Engineer: What surface of human tenascin-R does this nanobody cover?

Analyst: A strand face of a fibronectin type-III domain and its adjoining loops, mixing small polar, hydrophobic and acidic side chains. All structures and binding changes here are computed, not measured.

Engineer: The target sequence is SPRDLMVTASSETSISLIWTKASGPIDHYRITFTPSSGIASEVTVPKDRTSYTLTDLEPGAEYIISVTAERGRQQSLESTVDAFTGFRPI

The starting nanobody is DVQLVESGGGVVQPGGSLRLSCVASGYTGSFLYQGWYRQAPGKEREKVAHILSDGTTKYADSAKGRFTISRDESKNTVYLQMNSLRPEDTAAYYCRALDRLYLQWYWGQGTLVTVSS

The predicted pose of the binder on its target:
Amino acid sequence: SPRDLMVTASSETSISLIWTKASGPIDHYRITFTPSSGIASEVTVPKDRTSYTLTDLEPGAEYIISVTAERGRQQSLESTVDAFTGFRPI
Amino acid sequence: DVQLVESGGGVVQPGGSLRLSCVASGYTGSFLYQGWYRQAPGKEREKVAHILSDGTTKYADSAKGRFTISRDESKNTVYLQMNSLRPEDTAAYYCRALDRLYLQWYWGQGTLVTVSS
Repeated sequence: SPRDLMVTASSETSISLIWTKASGPIDHYRITFTPSSGIASEVTVPKDRTSYTLTDLEPGAEYIISVTAERGRQQSLESTVDAFTGFRPI
Repeated sequence: DVQLVESGGGVVQPGGSLRLSCVASGYTGSFLYQGWYRQAPGKEREKVAHILSDGTTKYADSAKGRFTISRDESKNTVYLQMNSLRPEDTAAYYCRALDRLYLQWYWGQGTLVTVSS
């Protein structure tokens, strides 16, 4: 599974992530991100990446973010963090 | 259907302790996020603590050093141990969870905690 998911930066509408690559061969990573007041979204990230920036996020929101590795029909256990976007400037 | 049921609330003197439990039923999977929230009369609901799927915990400033969130996966139960209770901790306490499989949020019905002499 991917390990040590961490937030490296955030803005009003973005959250930047890093993780330690999954052990063994995989096809890709899947990142889910779910705001505390809304529904989940997901993106697929190529297997050679260990970082990604989520964009177009709601300002002033808490997100629950998870990364899993997939190979064929198999999914790894996830690595999960919570993060906050900033508030819009006045 | 997933249901979250809180228990363990009650009346306690200042300085006392309570342990809240939240049992999940109707779901055999795991959760990405489980948390405790509270709402005192006339105030907005606020987060008290949460625990992520990897066991990482986070606490509101008002709870740090006094409250502990923990989980027993074999019983599908999350706990909030509340020590050194103060009258300002009086509130309805709610369990909340985000399921791994459907990525849906769930709330419990709440359990009342009253701290008074």

Numbering is sequential along each chain, not an antibody scheme. Each mutant is compared with the parent, the best design so far. Take D54Q+Q104E: the nanobody's Asp54, in CDR2, only grazes the target's Thr80, and Gln104, in CDR3, has no stable contact.

Analyst: Predicted binding is much stronger, and this becomes the parent. Gln54 packs against the target's Thr80 and hydrogen-bonds to its backbone, while Glu104 makes no lasting contact. The longer, neutral side chain probably reaches the strand better, though this pair alone cannot assign credit.

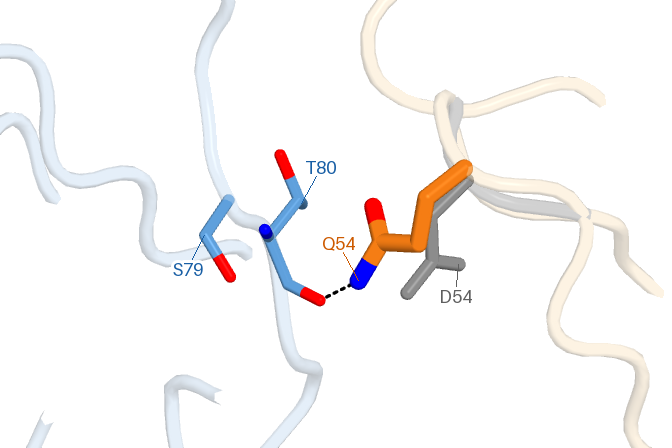
D54Q near target Ser79 and Thr80, with the old side chain gray, the new one orange and target residues blue. Dashes in these pictures mark polar contacts in a single prediction; a bond that most other predictions lack is treated as absent in the text.

Engineer: What about L32M+S53K? Leu32 in CDR1 rests against the target's Ser66 and Glu78. Ser53 in CDR2 packs against Glu78 and hydrogen-bonds to it and Thr80.

Analyst: The calculation strongly disfavors it. Met32 trades Ser66 for Thr80. Lys53 gains a salt bridge to Glu78 but loses both hydrogen bonds, and the nanobody's Arg100 loses its bond to the target's Ser76 backbone. A charge pair apparently cannot make up for these losses.

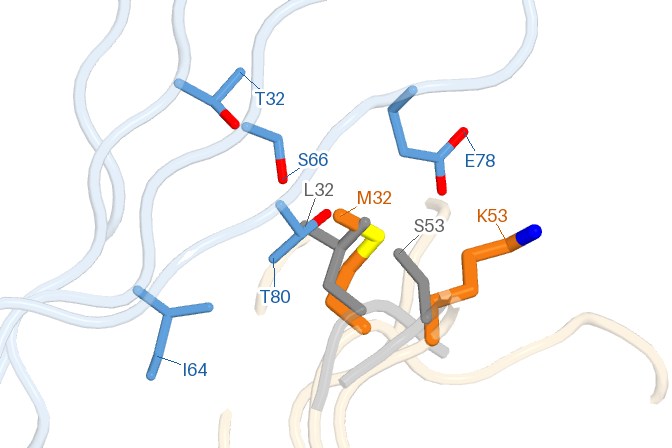
L32M+S53K with target Ser66, Glu78 and Thr80.

Engineer: And L52A+Q54E+L98S? Leu52 in CDR2 covers the target's Thr80 and Val81, Gln54 holds Thr80, and Leu98 in CDR3 covers Thr34 and Ile64.

Analyst: It is expected to reduce affinity sharply. No reliable pose emerges, so new contacts are unknown. Shrinking two leucines plausibly removes hydrophobic packing.

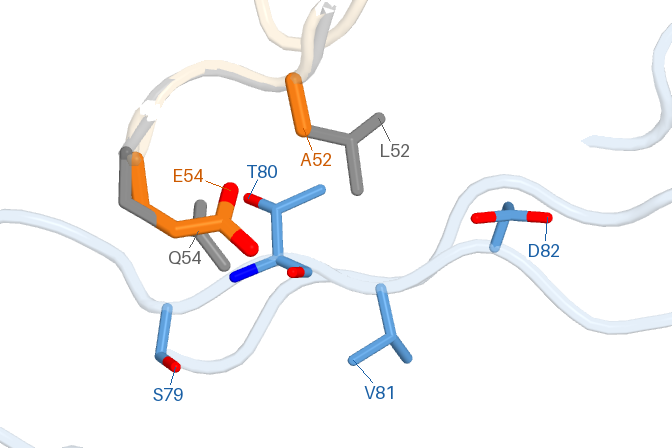
Q54E and L52A overlaid on the parent's pose, near target Ser79, Thr80, Val81 and Asp82.

Engineer: L52W+L103D changes Leu52 again, along with Leu103 in CDR3, which lies against the target's Thr32 and Ala40.

Analyst: Predicted binding is far weaker, with no trustworthy pose. Tryptophan may be too bulky, or aspartate may be costly to bury in place of leucine.

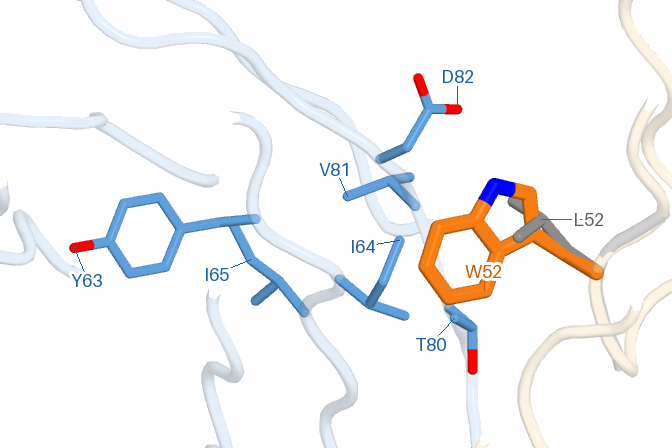
L52W overlaid on the parent's pose, near target Ile64, Thr80, Val81 and Asp82.

Engineer: How does S53L fare alone, replacing the serine bonded to the target's Glu78 and Thr80?

Analyst: It is predicted to diminish binding. Leu53 packs against the target's Leu77 and Glu78 but cannot form the serine's hydrogen bonds, and the nanobody's Arg100 again lets go of Ser76. A small hydroxyl side chain seems to suit this spot better than extra hydrophobic surface.

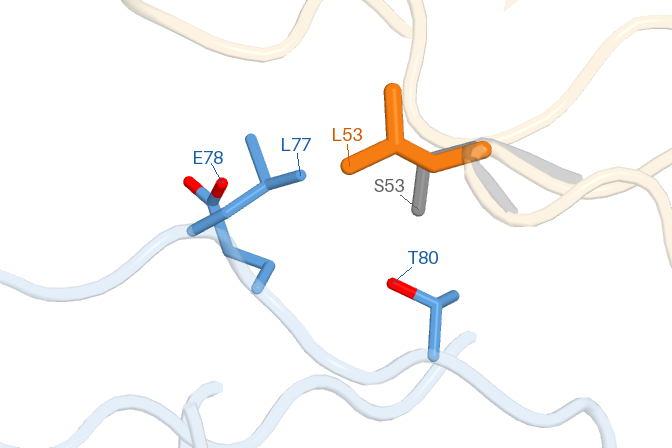
S53L with target Leu77, Glu78 and Thr80.

Engineer: Consider L32V+R100P. Leu32 touches the target's Ser66 and Glu78; Arg100 in CDR3 bonds to the Ser76 backbone and forms a salt bridge with Glu78.

Analyst: This is heavily disfavored by the calculation. Val32 keeps only Glu78, and Pro100 has no stable contact. Valine may be too short, and proline may distort the loop.

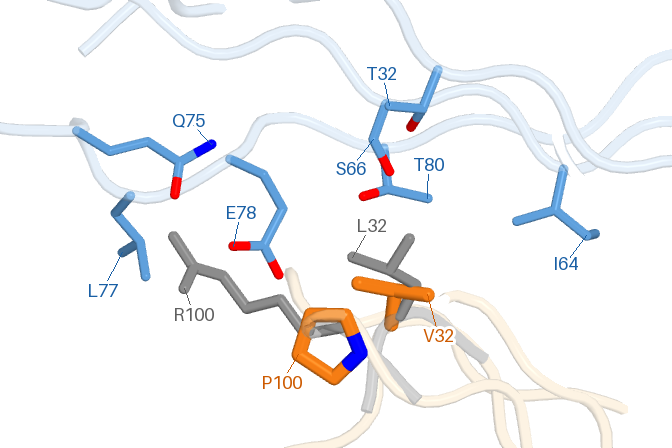
L32V+R100P with target Ser66, Gln75, Leu77 and Glu78.

Engineer: What of S53T+L98S, changing the serine at the target's Glu78 and Thr80 and the leucine over Thr34 and Ile64?

Analyst: Expected affinity falls steeply, and the pose is uncertain. Threonine keeps a hydroxyl, so lost Leu98 packing is a reasonable suspect, but its added methyl could also interfere.

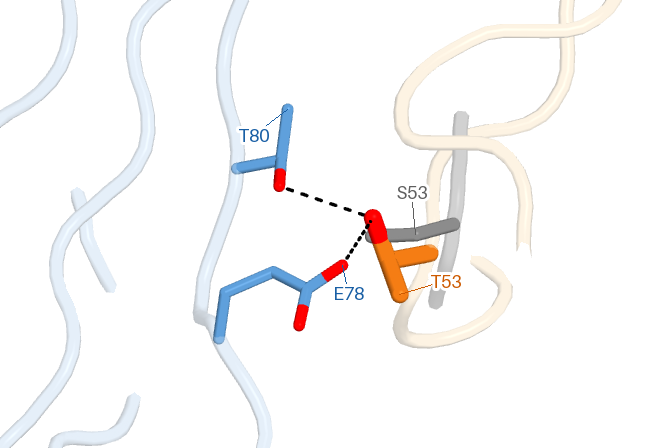
S53T near target Glu78 and Thr80.

Engineer: H50Q replaces a CDR2 histidine that packs against the target's Asp82 and hydrogen-bonds to it.

Analyst: Predicted binding is about the same, so the parent stays. Gln50 keeps the hydrogen bond without the packing, suggesting that a polar partner matters more than the ring.

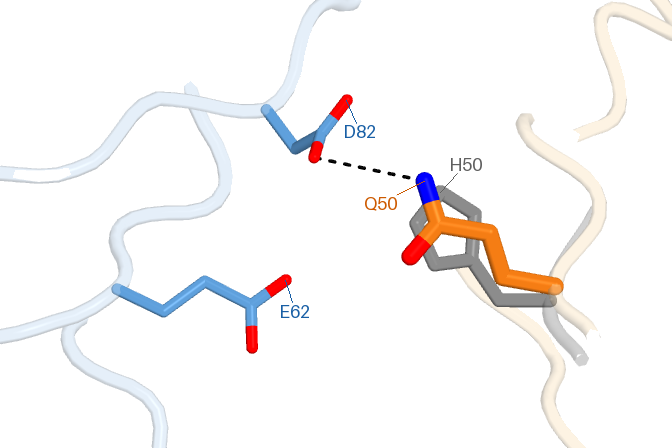
H50Q with target Glu62 and Asp82.

Engineer: And S53H+R96Q+R100H? Ser53 bonds to the target's Glu78 and Thr80, Arg96 in CDR3 to the Ser36 backbone, and Arg100 to Glu78 and the Ser76 backbone.

Analyst: The trio is predicted to diminish binding greatly. Both new histidines merely pack against Glu78, Gln96 only brushes Ser36, and the nanobody's His50 loses its packing on Asp82. Losing so many polar links together is the likely cost.

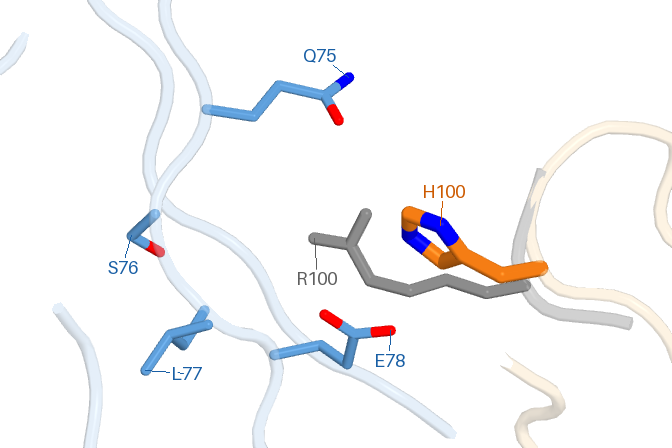
R100H with target Gln75, Ser76, Leu77 and Glu78.

Engineer: How about R96K alone, at that bond to the target's Ser36 backbone?

Analyst: The calculation is essentially indifferent, and the parent stays. Lys96 makes the same bond, so either long, basic donor appears adequate.

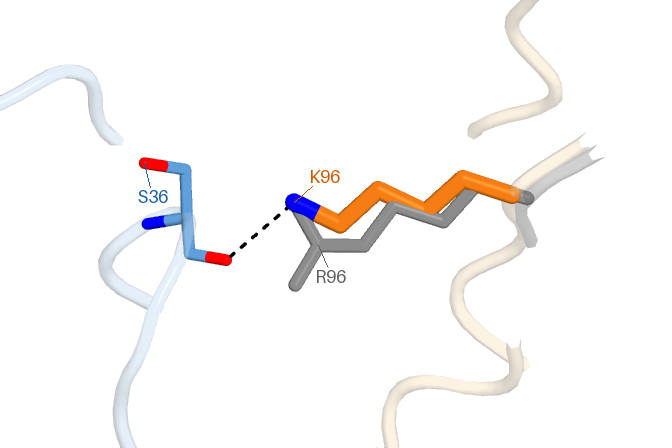
R96K with target Ser36.

Engineer: Take L32K+L52F+Q54E. The old residues touch the target's Ser66 and Glu78, Thr80 and Val81, and Thr80, respectively.

Analyst: Predicted binding is much weaker. Yet Lys32 bonds to Ser66 and pairs with Glu78, Phe52 adds Ile64 and Asp82 to its packing, and Glu54 keeps the backbone bond, though not the packing. Meanwhile the nanobody's Ser53 loses its bond to Thr80, and Arg100 its bond to Ser76. The new contacts may come at the expense of the surrounding fit.

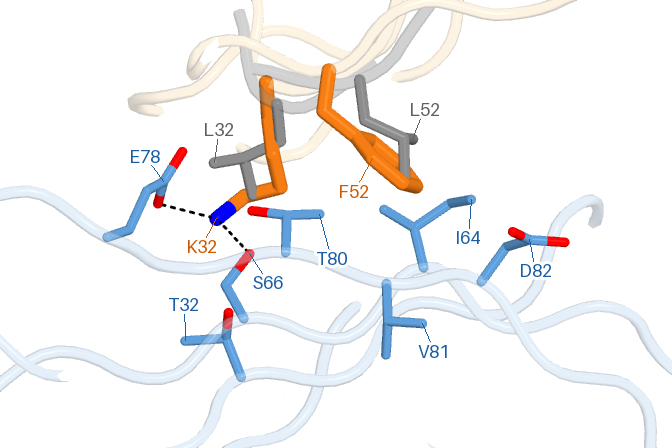
L32K and L52F with target Ile64, Ser66, Glu78, Thr80, Val81 and Asp82.

Engineer: What about L98F+W105K? Leu98 covers the target's Thr34 and Ile64. Trp105 in CDR3 spans Thr34, Pro35, Ser36 and Ile64, and bonds to the Pro35 backbone.

Analyst: It is expected to reduce affinity considerably. Phe98 keeps the leucine's partners. Lys105 bonds to Thr34 and the Pro35 and Gly38 backbones but stops packing against Pro35 and Ile64, and the nanobody's Leu32 loses Ser66. A slender chain probably cannot replace the broad ring, though Phe98 may contribute.

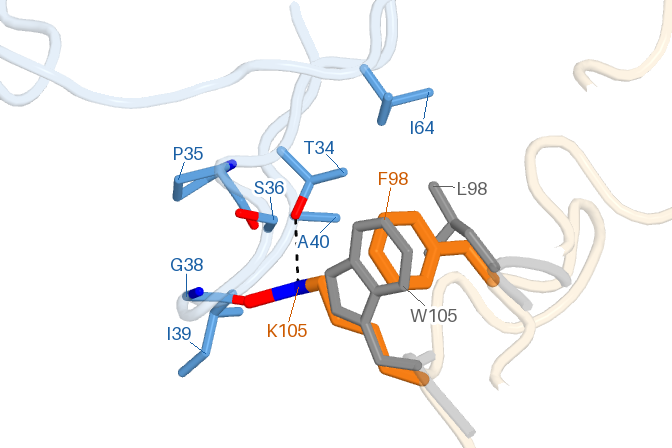
W105K+L98F with target Thr34, Pro35, Ser36, Gly38 and Ile64.

Engineer: L52F+L98I+R100N alters the leucines over the target's Thr80, Val81, Thr34 and Ile64, plus the arginine at Ser76 and Glu78.

Analyst: The calculation disfavors it by a wide margin and finds no dependable pose. Both leucine replacements remain hydrophobic, so shape may matter, but their effects cannot be separated from Asn100's.

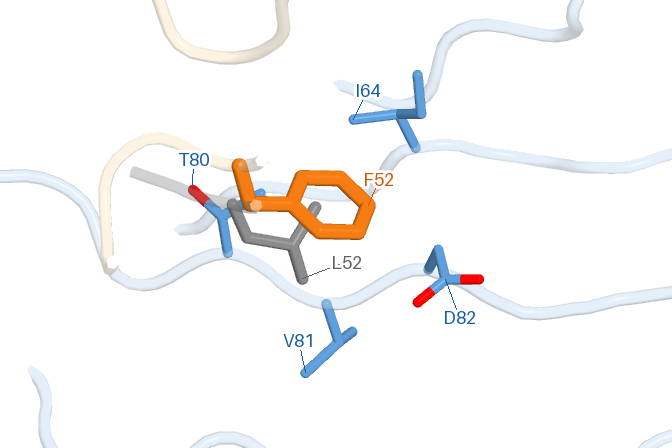
L52F near target Ile64, Thr80, Val81 and Asp82.

Engineer: And K58R+R96Y+W105S? Lys58 in CDR2 packs and forms a salt bridge with the target's Asp82, Arg96 bonds to Ser36, and Trp105 covers Thr34 through Ser36 and Ile64.

Analyst: Predicted binding is far weaker, without a credible pose. Removing the tryptophan's large surface is a plausible cause, though either other mutation could matter.

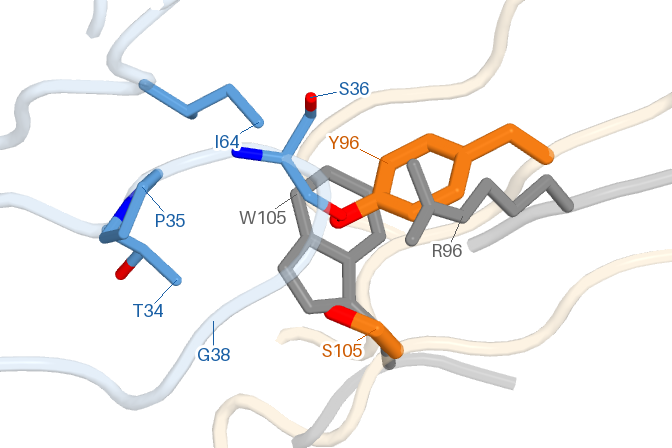
W105S and R96Y near target Thr34, Pro35, Ser36, Gly38 and Ile64.

Engineer: Consider S30N+Y33F+L101R. In CDR1, Ser30 has no stable contact and Tyr33 packs against the target's Ile64. Leu101 in CDR3 has no stable contact either.

Analyst: This is predicted to boost binding and becomes the parent. Asn30 grazes Glu78, Phe33 still packs against Ile64, and Arg101 has no steady partner, while the nanobody's Arg100 gains a bond to the target's Gln75. Dropping a hydroxyl beside isoleucine or adding positive charge near an acidic surface might help, but no mutation is isolated.

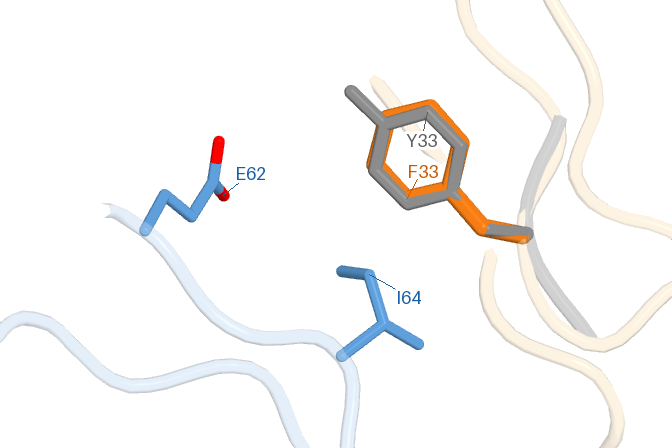
Y33F with target Glu62 and Ile64.

Engineer: What does R100Q do, with that arginine now linked to the target's Gln75, Ser76 and Glu78?

Analyst: Expected affinity hardly changes, and Arg100 stays. Gln100 only packs against Glu78, so those polar links seem dispensable in this parent. That cautions against blaming them for the earlier declines.

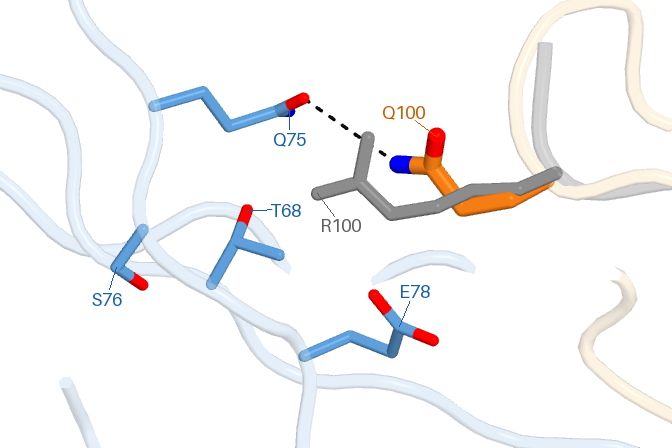
R100Q with target Thr68, Gln75, Ser76 and Glu78.

Engineer: Q54D restores the starting residue where glutamine packs against the target's Thr80 and bonds to its backbone.

Analyst: Predicted binding is much weaker. Asp54 only grazes Thr80, probably because it is shorter and cannot donate that hydrogen bond. This isolates position 54 and supports Gln54 as a source of the first gain.

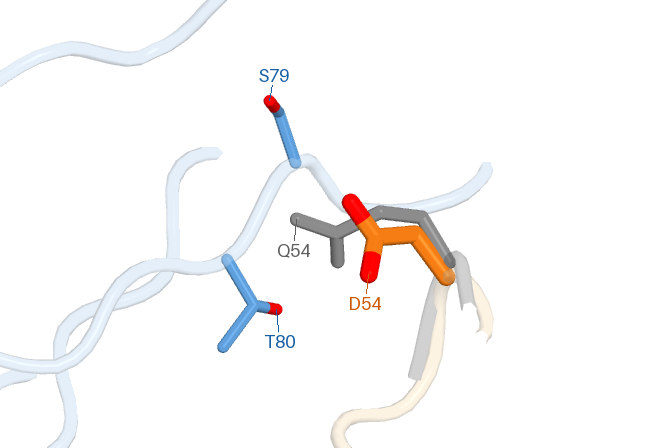
Q54D with target Ser79 and Thr80.

Engineer: How about D99T? Asp99 in CDR3 makes no stable target contact.

Analyst: It is expected to enhance affinity and becomes the parent. Thr99 has no steady contact either, but the nanobody's Gln54 gains packing against the target's Ser79, and Arg100 against Glu78. The effect looks indirect, perhaps through loop shape or less repulsion from the acidic surface.

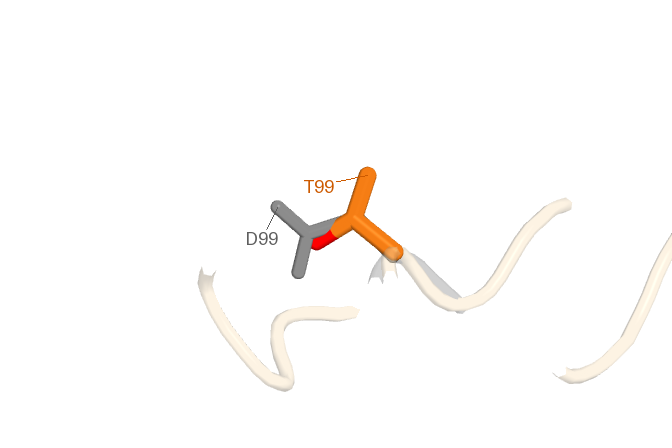
D99T, with no target residue close enough to draw.

Engineer: And F31M+W105V? Phe31 in CDR1 skims the target's Glu78, and Trp105 covers Thr34 through Ser36 and Ile64.

Analyst: It is strongly disfavored by the calculation. Met31 has no stable contact, and Val105 touches only Gly38. The nanobody's Asn30 gains a bond to Glu78, while Arg100 loses its packing there. Lost tryptophan coverage again seems the likeliest cause.

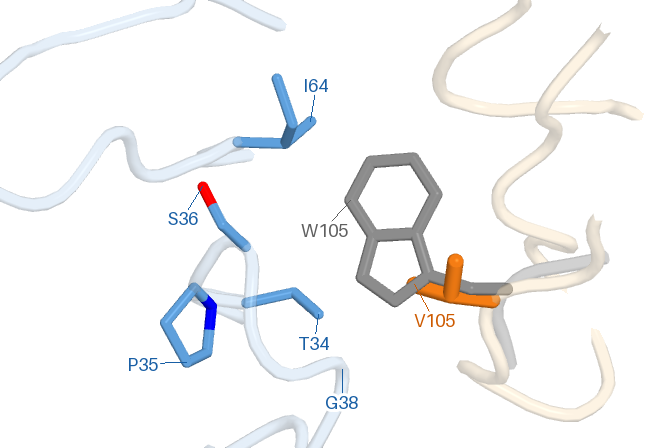
W105V with target Thr34, Pro35, Ser36, Gly38 and Ile64.

Engineer: Which design is best overall?

Analyst: The one carrying S30N+Y33F+D54Q+D99T+L101R+Q104E. Its modelled interface is confident, and predicted binding is far stronger than at the start. Its sequence is DVQLVESGGGVVQPGGSLRLSCVASGYTGNFLFQGWYRQAPGKEREKVAHILSQGTTKYADSAKGRFTISRDESKNTVYLQMNSLRPEDTAAYYCRALTRRYLEWYWGQGTLVTVSS

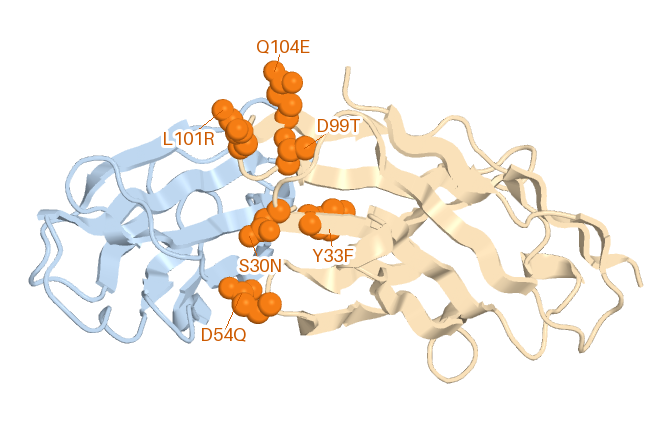
The final complex, with the target pale blue, the nanobody pale orange and side chains differing from the start as orange spheres.

Engineer: What does this target want from a binder?

Analyst: The predictions favor hydrophobic cover around the target's Thr34 and Ile64, supplied by the nanobody's Phe33, Leu98 and Trp105. Leu32, Leu52 and Leu103 pack nearby. Every mutant replacing one of these leucines or the tryptophan fares much worse in the calculation, though always with other mutations present.

The clearest preferences are at the target's Glu78 to Thr80, where small, hydrogen-bonding Ser53 and longer, neutral Gln54 are favored. The nanobody's Lys47 and Lys58 pair with the target's Glu62 and Asp82, though neither is tested alone. There is latitude for histidine or glutamine at 50, arginine or lysine at 96, and arginine or glutamine at 100.

The predictions argue against aspartate at 54 or 99, bulky residues at 53, and trading established packing for extra polar contacts.